The target was kinesin light chain from an unclassified Pseudogymnoascus.

Target sequence, possibly a single domain: MANLAATWSQQGRYNKAEQLELQVLDLQKSVLGEKHPDTILAMANLAATYFVQQRYNEAEKLGVDVLSLYQEVLGDKHPDTISAREILMATYKKLGRYDEAKKLESQS

Starting nanobody, numbered sequentially along the chain: QVQLQESGGGLVQAGDSLRLSCAASGRFSSRMTMGWFRQAPGKEREFVAGIGGRGGIAHYADFVKGRFTISRDNVKNTVYLQMNSLKPEDTAVYYCAATPFDLFSAQAEAYMYWGQGTQVTVSS

Modelled complex:
Amino acid sequence: MANLAATWSQQGRYNKAEQLELQVLDLQKSVLGEKHPDTILAMANLAATYFVQQRYNEAEKLGVDVLSLYQEVLGDKHPDTISAREILMATYKKLGRYDEAKKLESQS
Amino acid sequence: QVQLQESGGGLVQAGDSLRLSCAASGRFSSRMTMGWFRQAPGKEREFVAGIGGRGGIAHYADFVKGRFTISRDNVKNTVYLQMNSLKPEDTAVYYCAATPFDLFSAQAEAYMYWGQGTQVTVSS
């Protein structure tokens, strides 16, 4: 399921990727729990899909949760946490929210 | 800020090999997907090769057809493109790109960070 959604994103089929990513996320929350790394990864993939579709408000909402969860579960120095921070910063910049991007950068 | 610096370009003859390097610095993560794109004069930028952060799985454009190999060194935060059996058609500016998404994409729109490019010229 997750690998198919990633493949569709690579091929520019973002509407299909979103549908599958939502199903994967719902399943992983119920089976693994909200704090499981695979569940957080599913949230990150959905946020990436929204970002590429230029749906930056939706990407931001997920990105905030993804970063917070990775910080709690993996810590600030973990590669997944670093990547989540960069995605959220880029999302704020796309939204014109430069103060928030700068604040996030300074907190790292 | 993730900064990417390409090196290793140059002028070579058809049939030669060349190895490009791309050093990443700043807020780079070994989980980031790295890729190579190229742009010939008068043409659109096109995907060449990409390598994911998780598992290091490589993907190639169809025209590569076994001639190029992408690899990465997560200790040095460097990605390489080994280019063998070069053809005049491979003449282009080669760009290193990176994205924090934990997904592979051959689409330039998915990449957030770009190097300045390195020229590869293959004479016949």

All structures and outcomes described here are computed predictions, and none has been verified by measurement.

## Step 1: positions 28, 29 and 101

With F to W at position 28, S to I at position 29 and F to D at position 101 in place, the binder was predicted to bind worse than the starting design, which remained the running best.

In CDR1, F28 had made no lasting contact, while S29 had hydrogen-bonded to target S83 and the backbone of P79. In CDR3, F101 had sat among target A48, F51, V52 and I87. The variant could not be placed reliably. A charge in that hydrophobic patch was a likely cost, although no mutation was tested separately.

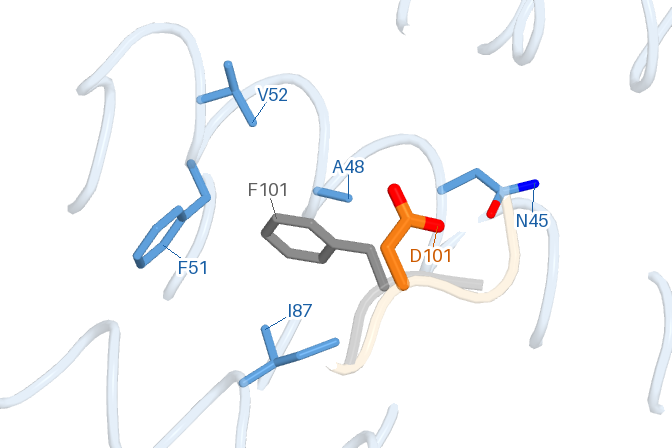
F to D at position 101, laid onto the earlier pose, with the old side chain gray, the new one orange and target A48, F51, V52 and I87 blue. Here and below, any dashes link polar atoms that lie close in one sampled model; some don't hold up in repeat predictions, and the text doesn't count them.

## Step 2: positions 27, 103 and 104

R to W at position 27, L to W at position 103 and F to L at position 104 probably left the binder holding the target about as tightly, as modelled, and were not kept.

Binder W27 lay against target I82, giving up the arginine's salt bridge to E86 and hydrogen bond to S108, but also removing a like charge near R85. Binder W103 kept target A6 and exchanged N45 for S9 and A48, while position 104 only grazed the surface before and after. Binder S29 lost its bond to target P79. Gains and losses may have cancelled.

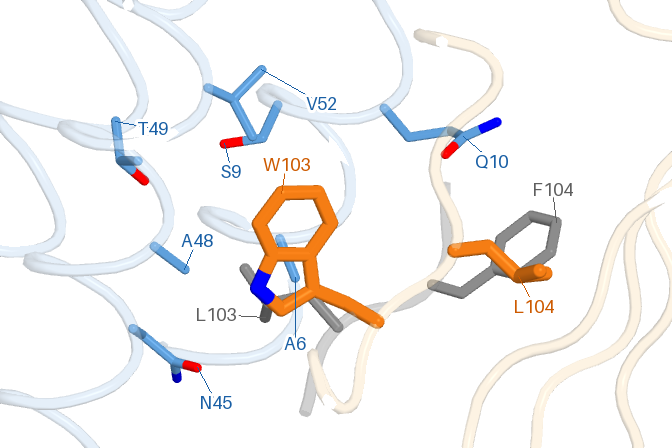
L to W at position 103 and F to L at position 104, with target A6, S9, Q10, N45 and A48.

## Step 3: position 112

Owing to M to Y at position 112, the predicted complex weakened, and the starting design stayed the running best.

This CDR3 methionine had rested against target F51 and A90. With tyrosine, no dependable binding arrangement emerged, suggesting that a flexible, nonpolar side chain suited this surface better than a rigid ring.

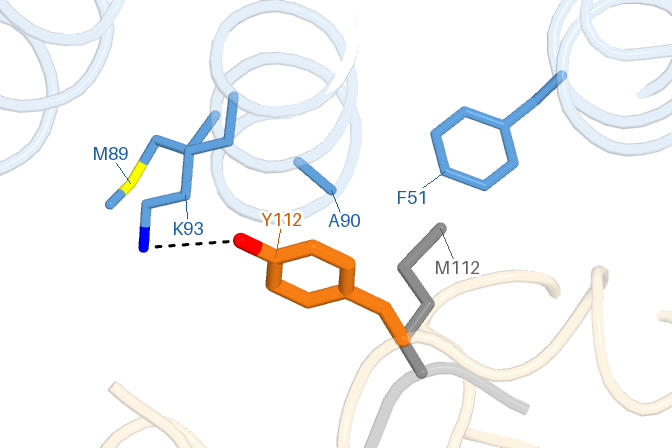
M to Y at position 112, with target F51, M89, A90 and K93.

## Step 4: positions 104, 107 and 109

Consider F to Y at position 104, Q to D at position 107 and E to A at position 109. Predicted affinity rose greatly, and these CDR3 mutations were carried forward in the new running best.

The binder settled into a different pose. Where F104 had only brushed target A6, Y104 lay against Y14, A48, T49 and V52 and hydrogen-bonded to T49. Binder D107 kept the hydrogen bond to target Y14 and added close packing with it. Binder A109 met target V52, whereas the glutamate had had no steady partner.

In CDR1, R27 lost its packing against target E86, and binder S29 its bond to target P79. Tyrosine's ring and hydroxyl plausibly suited this partly polar patch, and alanine the nonpolar valine, but the gain belonged to the mutations as a group.

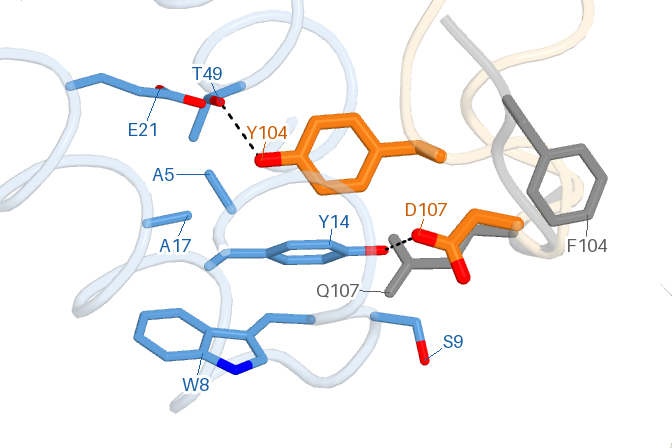
F to Y at position 104 and Q to D at position 107, with the old binder laid onto the new pose beside target Y14, A17, E21 and T49.

## Step 5: position 99

T to S at position 99 yielded a binder expected to grip the target far less firmly than the running best, so threonine stayed.

Neither side chain made sustained contact with the target, yet the pose moved. Binder Y104 lost target Y14, A48 and its hydrogen bond to T49, while binder R54 and H59 picked up target L41 and Q10, respectively. The branched threonine may have supported the shape of CDR3, though its contacts could not show this.

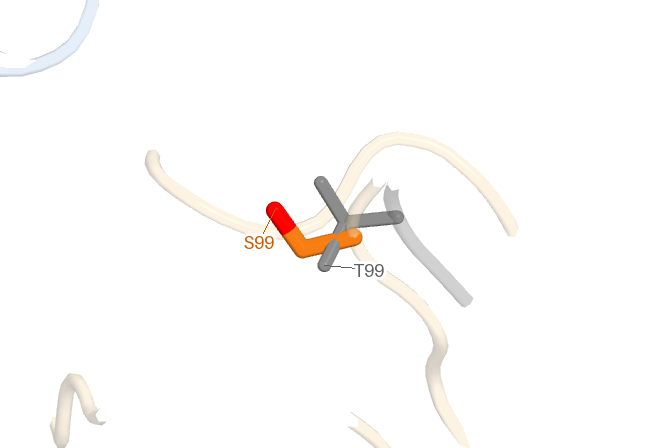
T to S at position 99, with no target residue near enough to draw.

## Step 6: position 112

The mutation examined here was M to Y at position 112, now on the step 4 design: predicted binding worsened sharply, and methionine was retained.

Binder M112 had been lying against target F51, I87 and A90. As in step 3, the tyrosine variant could not be positioned with confidence, so the preference for methionine held in both backgrounds.

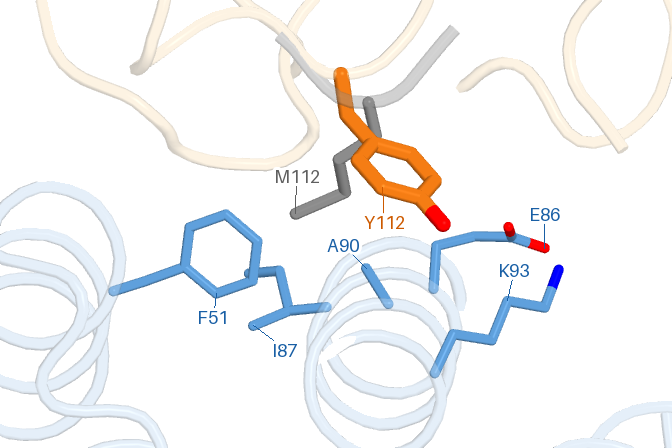
M to Y at position 112, with target F51, E86, I87, A90 and K93.

## Step 7: position 101

With F to L at position 101 in place, the binder was predicted to bind better, and it became the running best.

Binder L101 kept target A48 and I87 but no longer reached F51, and binder Y104 lost its contact with target A48. These losses did not explain the improvement. Possibly leucine supplied enough hydrophobic bulk while fitting against the target's helices more easily than a ring.

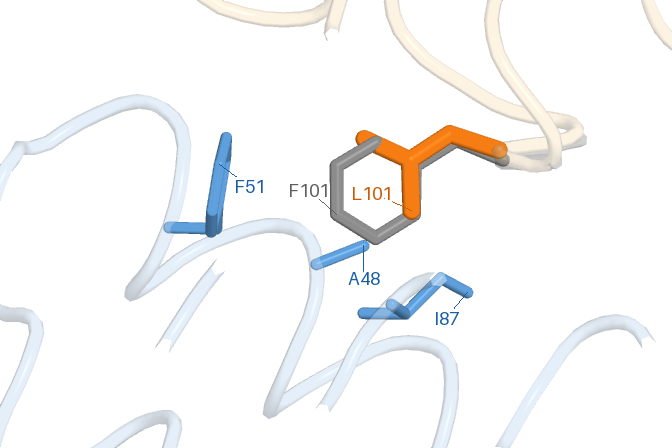
F to L at position 101, with target A48, F51 and I87.

## Step 8: position 100

P to A at position 100 probably left the binder attached far less tightly, according to the prediction, and was dropped.

The proline had touched target S83, E86 and I87, whereas alanine reached only I87. Binder M32 gained packing against target E86, but binder L103 lost target N45, and binder Y104 lost target Y14 and the hydrogen bond to T49. Proline likely both provided contact surface and stiffened CDR3.

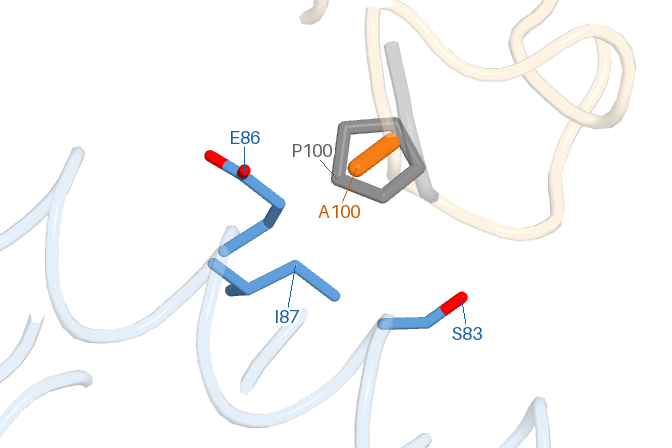
P to A at position 100, with target S83, E86 and I87.

## Step 9: position 104

Owing to Y to T at position 104, the modelled complex weakened greatly, and the running best was unchanged.

Threonine kept none of the tyrosine's contacts with target Y14, T49 and V52. The binder shifted, its L103 left target N45, and its D107 lost a salt bridge to target R13 present in the running best. A hydroxyl on so short a side chain apparently could not replace one carried on a ring.

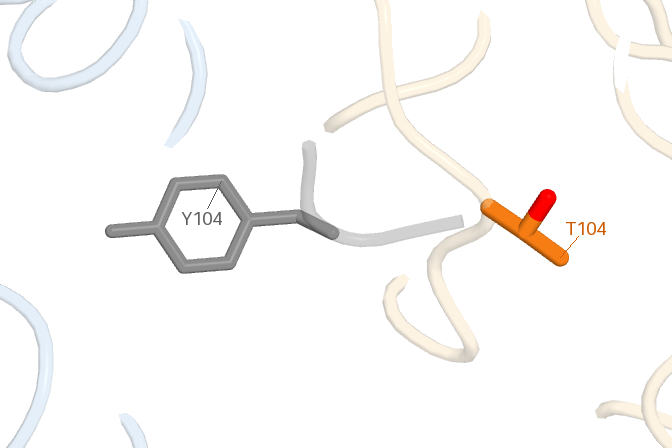
Y to T at position 104, with the old binder laid onto the new pose and no target residue near enough to draw.

## Step 10: positions 32, 100 and 112

Consider M to F at position 32, P to A at position 100 and M to Y at position 112. Relative to the running best, computed affinity fell steeply, and none was kept.

M32, in CDR1, had only skimmed target E86, and the variant had no trustworthy pose from which to read new contacts. The mutations at 100 and 112 had each been harmful alone, so the effect of F32 remained unknown.

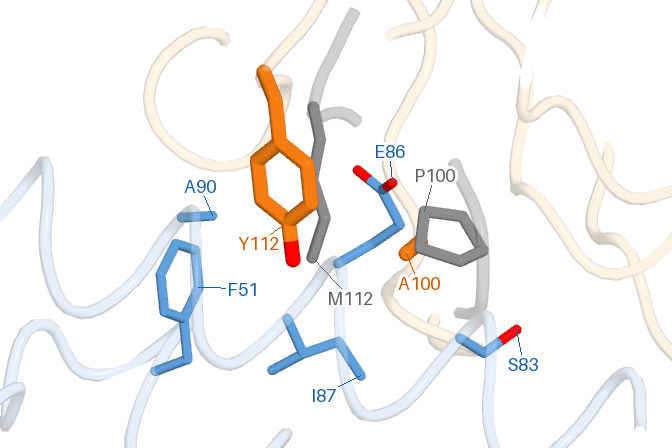
M to Y at position 112 and P to A at position 100, with target F51, S83, E86, I87 and A90.

## Step 11: position 101

L to G at position 101 yielded a binder predicted to hold the target far less firmly, so leucine stayed.

Glycine removed the side chain that had met target A48 and I87, and the binder's placement became uncertain. An unfilled hydrophobic space and a looser loop were both plausible causes. Going smaller than phenylalanine had helped only up to a point.

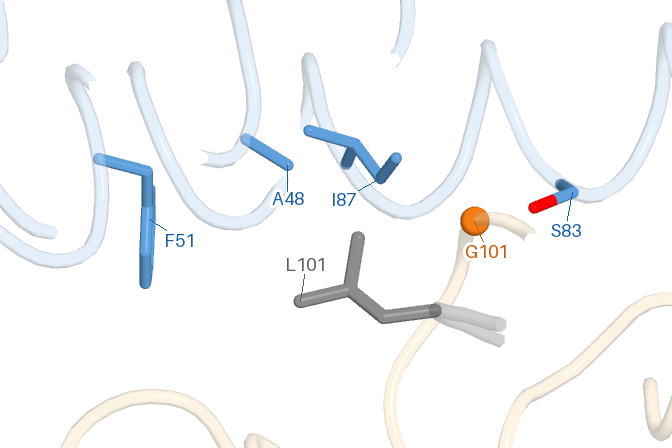
L to G at position 101, with target A48, F51, S83 and I87.

## Step 12: positions 32, 52 and 112

This step combined M to F at position 32, G to N at position 52 and M to Y at position 112: predicted binding became much worse, and the set was discarded.

Binder F32 only grazed target S83 and E86, and position 52 in CDR2 stayed out of steady contact. Binder Y112 did retain target F51, I87 and A90, but binder L103 lost target N45, and binder Y104 lost target Y14 and the T49 hydrogen bond. New packing by binder S29, R31 and R54 did not compensate. Accommodating the ring at 112 may have disturbed the rest of CDR3, though the other mutations could have contributed.

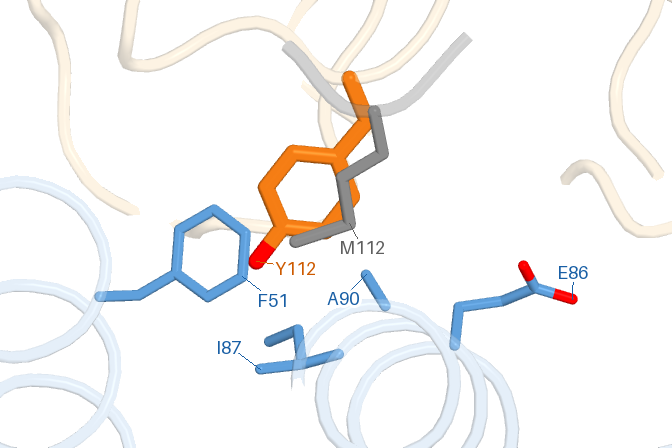
M to Y at position 112, with target F51, E86, I87 and A90.

## Step 13: position 104

With Y to P at position 104 in place, the binder was expected to bind far worse, and tyrosine was retained.

Proline made no lasting contact where tyrosine had engaged target Y14, T49 and V52. The pose changed, binder L103 left target N45, and binder D107 lost its salt bridge to target R13 and its packing against Y14. As with threonine, the missing ring was a likely cause, perhaps compounded by proline's constrained backbone.

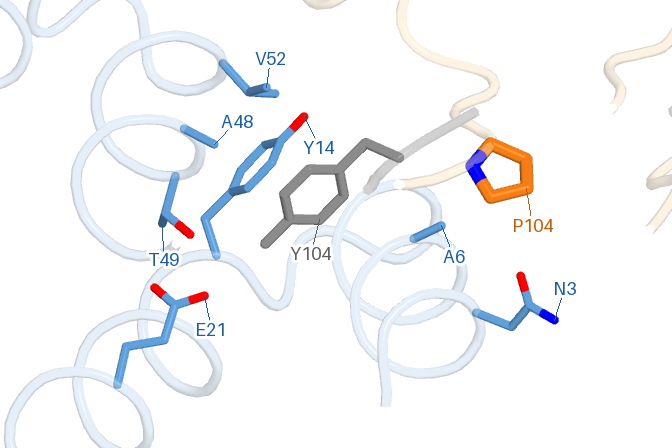
Y to P at position 104, with target Y14, A48, T49 and V52.

## Step 14: positions 32, 106 and 112

M to F at position 32, A to D at position 106 and M to Y at position 112 probably left the binder bound far less tightly, as modelled, and were not carried forward.

Binder F32 now rested against target E86, and D106, at a previously uninvolved CDR3 position, brushed target Q10. Binder Y112 met target K93 and K94 in place of the hydrophobic F51, I87 and A90. Although binder L101 gained target F51, binder D107 lost its salt bridge and packing, and binder Y113 its hydrogen bond to target E86. Leaving the hydrophobic patch may have mattered, but this step did not isolate it.

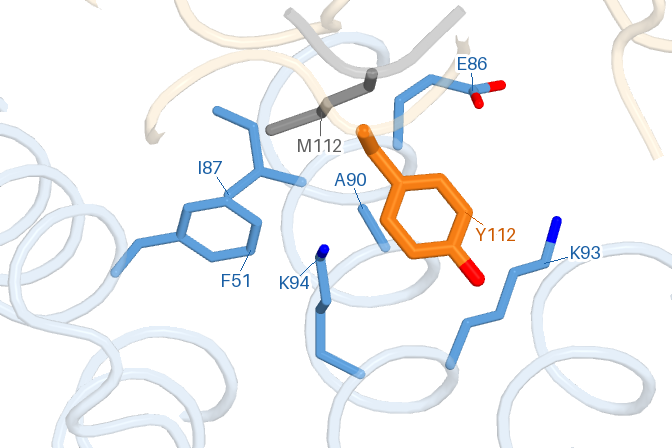
M to Y at position 112, with target F51, I87, A90, K93 and K94.

## Step 15: positions 100, 106 and 112

Owing to P to A at position 100, A to D at position 106 and M to Y at position 112, the predicted complex became far weaker, and the running best stood.

In a shifted pose, binder A100 and D106 had no steady partners, and Y112 only skimmed target I87. Binder R27 lost its salt bridge to target E86 and contact with E105, and binder D107 its salt bridge to target R13. Adding D106 did not rescue mutations that had each been costly alone.

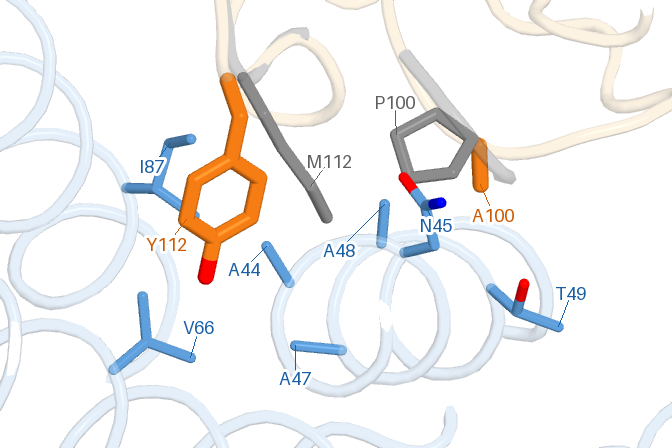
M to Y at position 112 and P to A at position 100, with the old binder laid onto the new pose beside target N45, A48, T49 and I87.

## Step 16: position 104

Consider Y to D at position 104. Predicted affinity dropped far below that of the running best, and the mutation was set aside.

Aspartate held none of the contacts with target Y14, T49 and V52. Even without a change of pose, binder L103 lost target N45 and binder D107 its salt bridge to target R13. A short, charged side chain seemed poorly suited to a surface that the ring had covered.

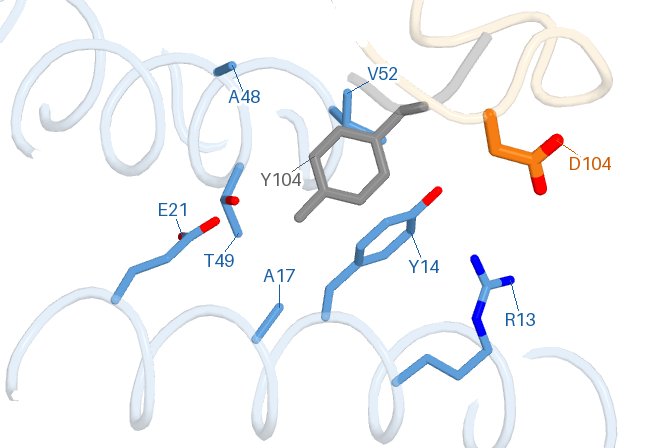
Y to D at position 104, with target R13, Y14, E21, T49 and V52.

## Step 17: positions 103, 104 and 109

L to F at position 103, Y to E at position 104 and A to I at position 109 yielded a binder computed to grip far less firmly, and none was adopted.

Binder E104 found no stable contact. Binder F103 left target N45 for Y14, A48 and V52, partly taking over the tyrosine's site, and binder I109 met target Q54 instead of V52. Binder S105 gained a hydrogen bond to target Y14, while binder D107 traded its salt bridge and Y14 packing for contact with target Q10. The result fitted the earlier losses of Y104, though the other mutations' shares were unresolved.

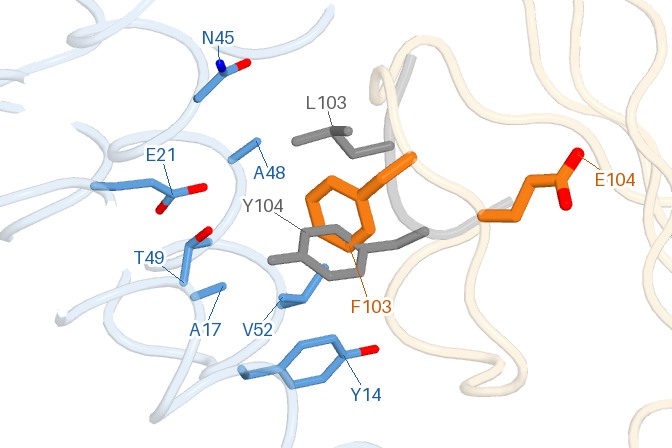
Y to E at position 104 and L to F at position 103, with target Y14, N45, A48, T49 and V52.

## The overall best and what the target favored

The best design came from step 7 and was predicted to bind far better than the start, with a confidently modelled interface. It carried F to L at position 101, F to Y at position 104, Q to D at position 107 and E to A at position 109.

Final sequence: QVQLQESGGGLVQAGDSLRLSCAASGRFSSRMTMGWFRQAPGKEREFVAGIGGRGGIAHYADFVKGRFTISRDNVKNTVYLQMNSLKPEDTAVYYCAATPLDLYSADAAAYMYWGQGTQVTVSS

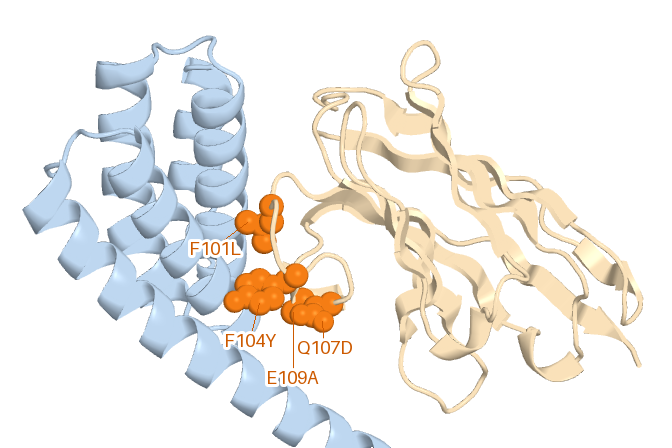
The whole final complex, with the target pale blue, the binder pale orange and the side chains that differ from the start as orange spheres.

The predictions favored an interface carried by CDR3 against the target's helices. Its nonpolar part called for proline at 100 against target S83, E86 and I87, leucine at 101 against A48 and I87, and flexible methionine at 112 against F51, I87 and A90. Tyrosine was preferred at 104, covering target Y14, T49 and V52 and hydrogen-bonding to T49.

Aspartate at 107, paired with target R13 and Y14, and alanine at 109, against target V52, were supported only in combination with that tyrosine. Other contacts, never tested singly, included binder L103 with target N45 and binder R27 and Y113 with target E86.

The predictions argued against short or acidic replacements at 104, glycine and probably aspartate at 101, alanine at 100 and tyrosine at 112. They also favored keeping threonine at 99, where even a conservative mutation without steady target contact was very costly.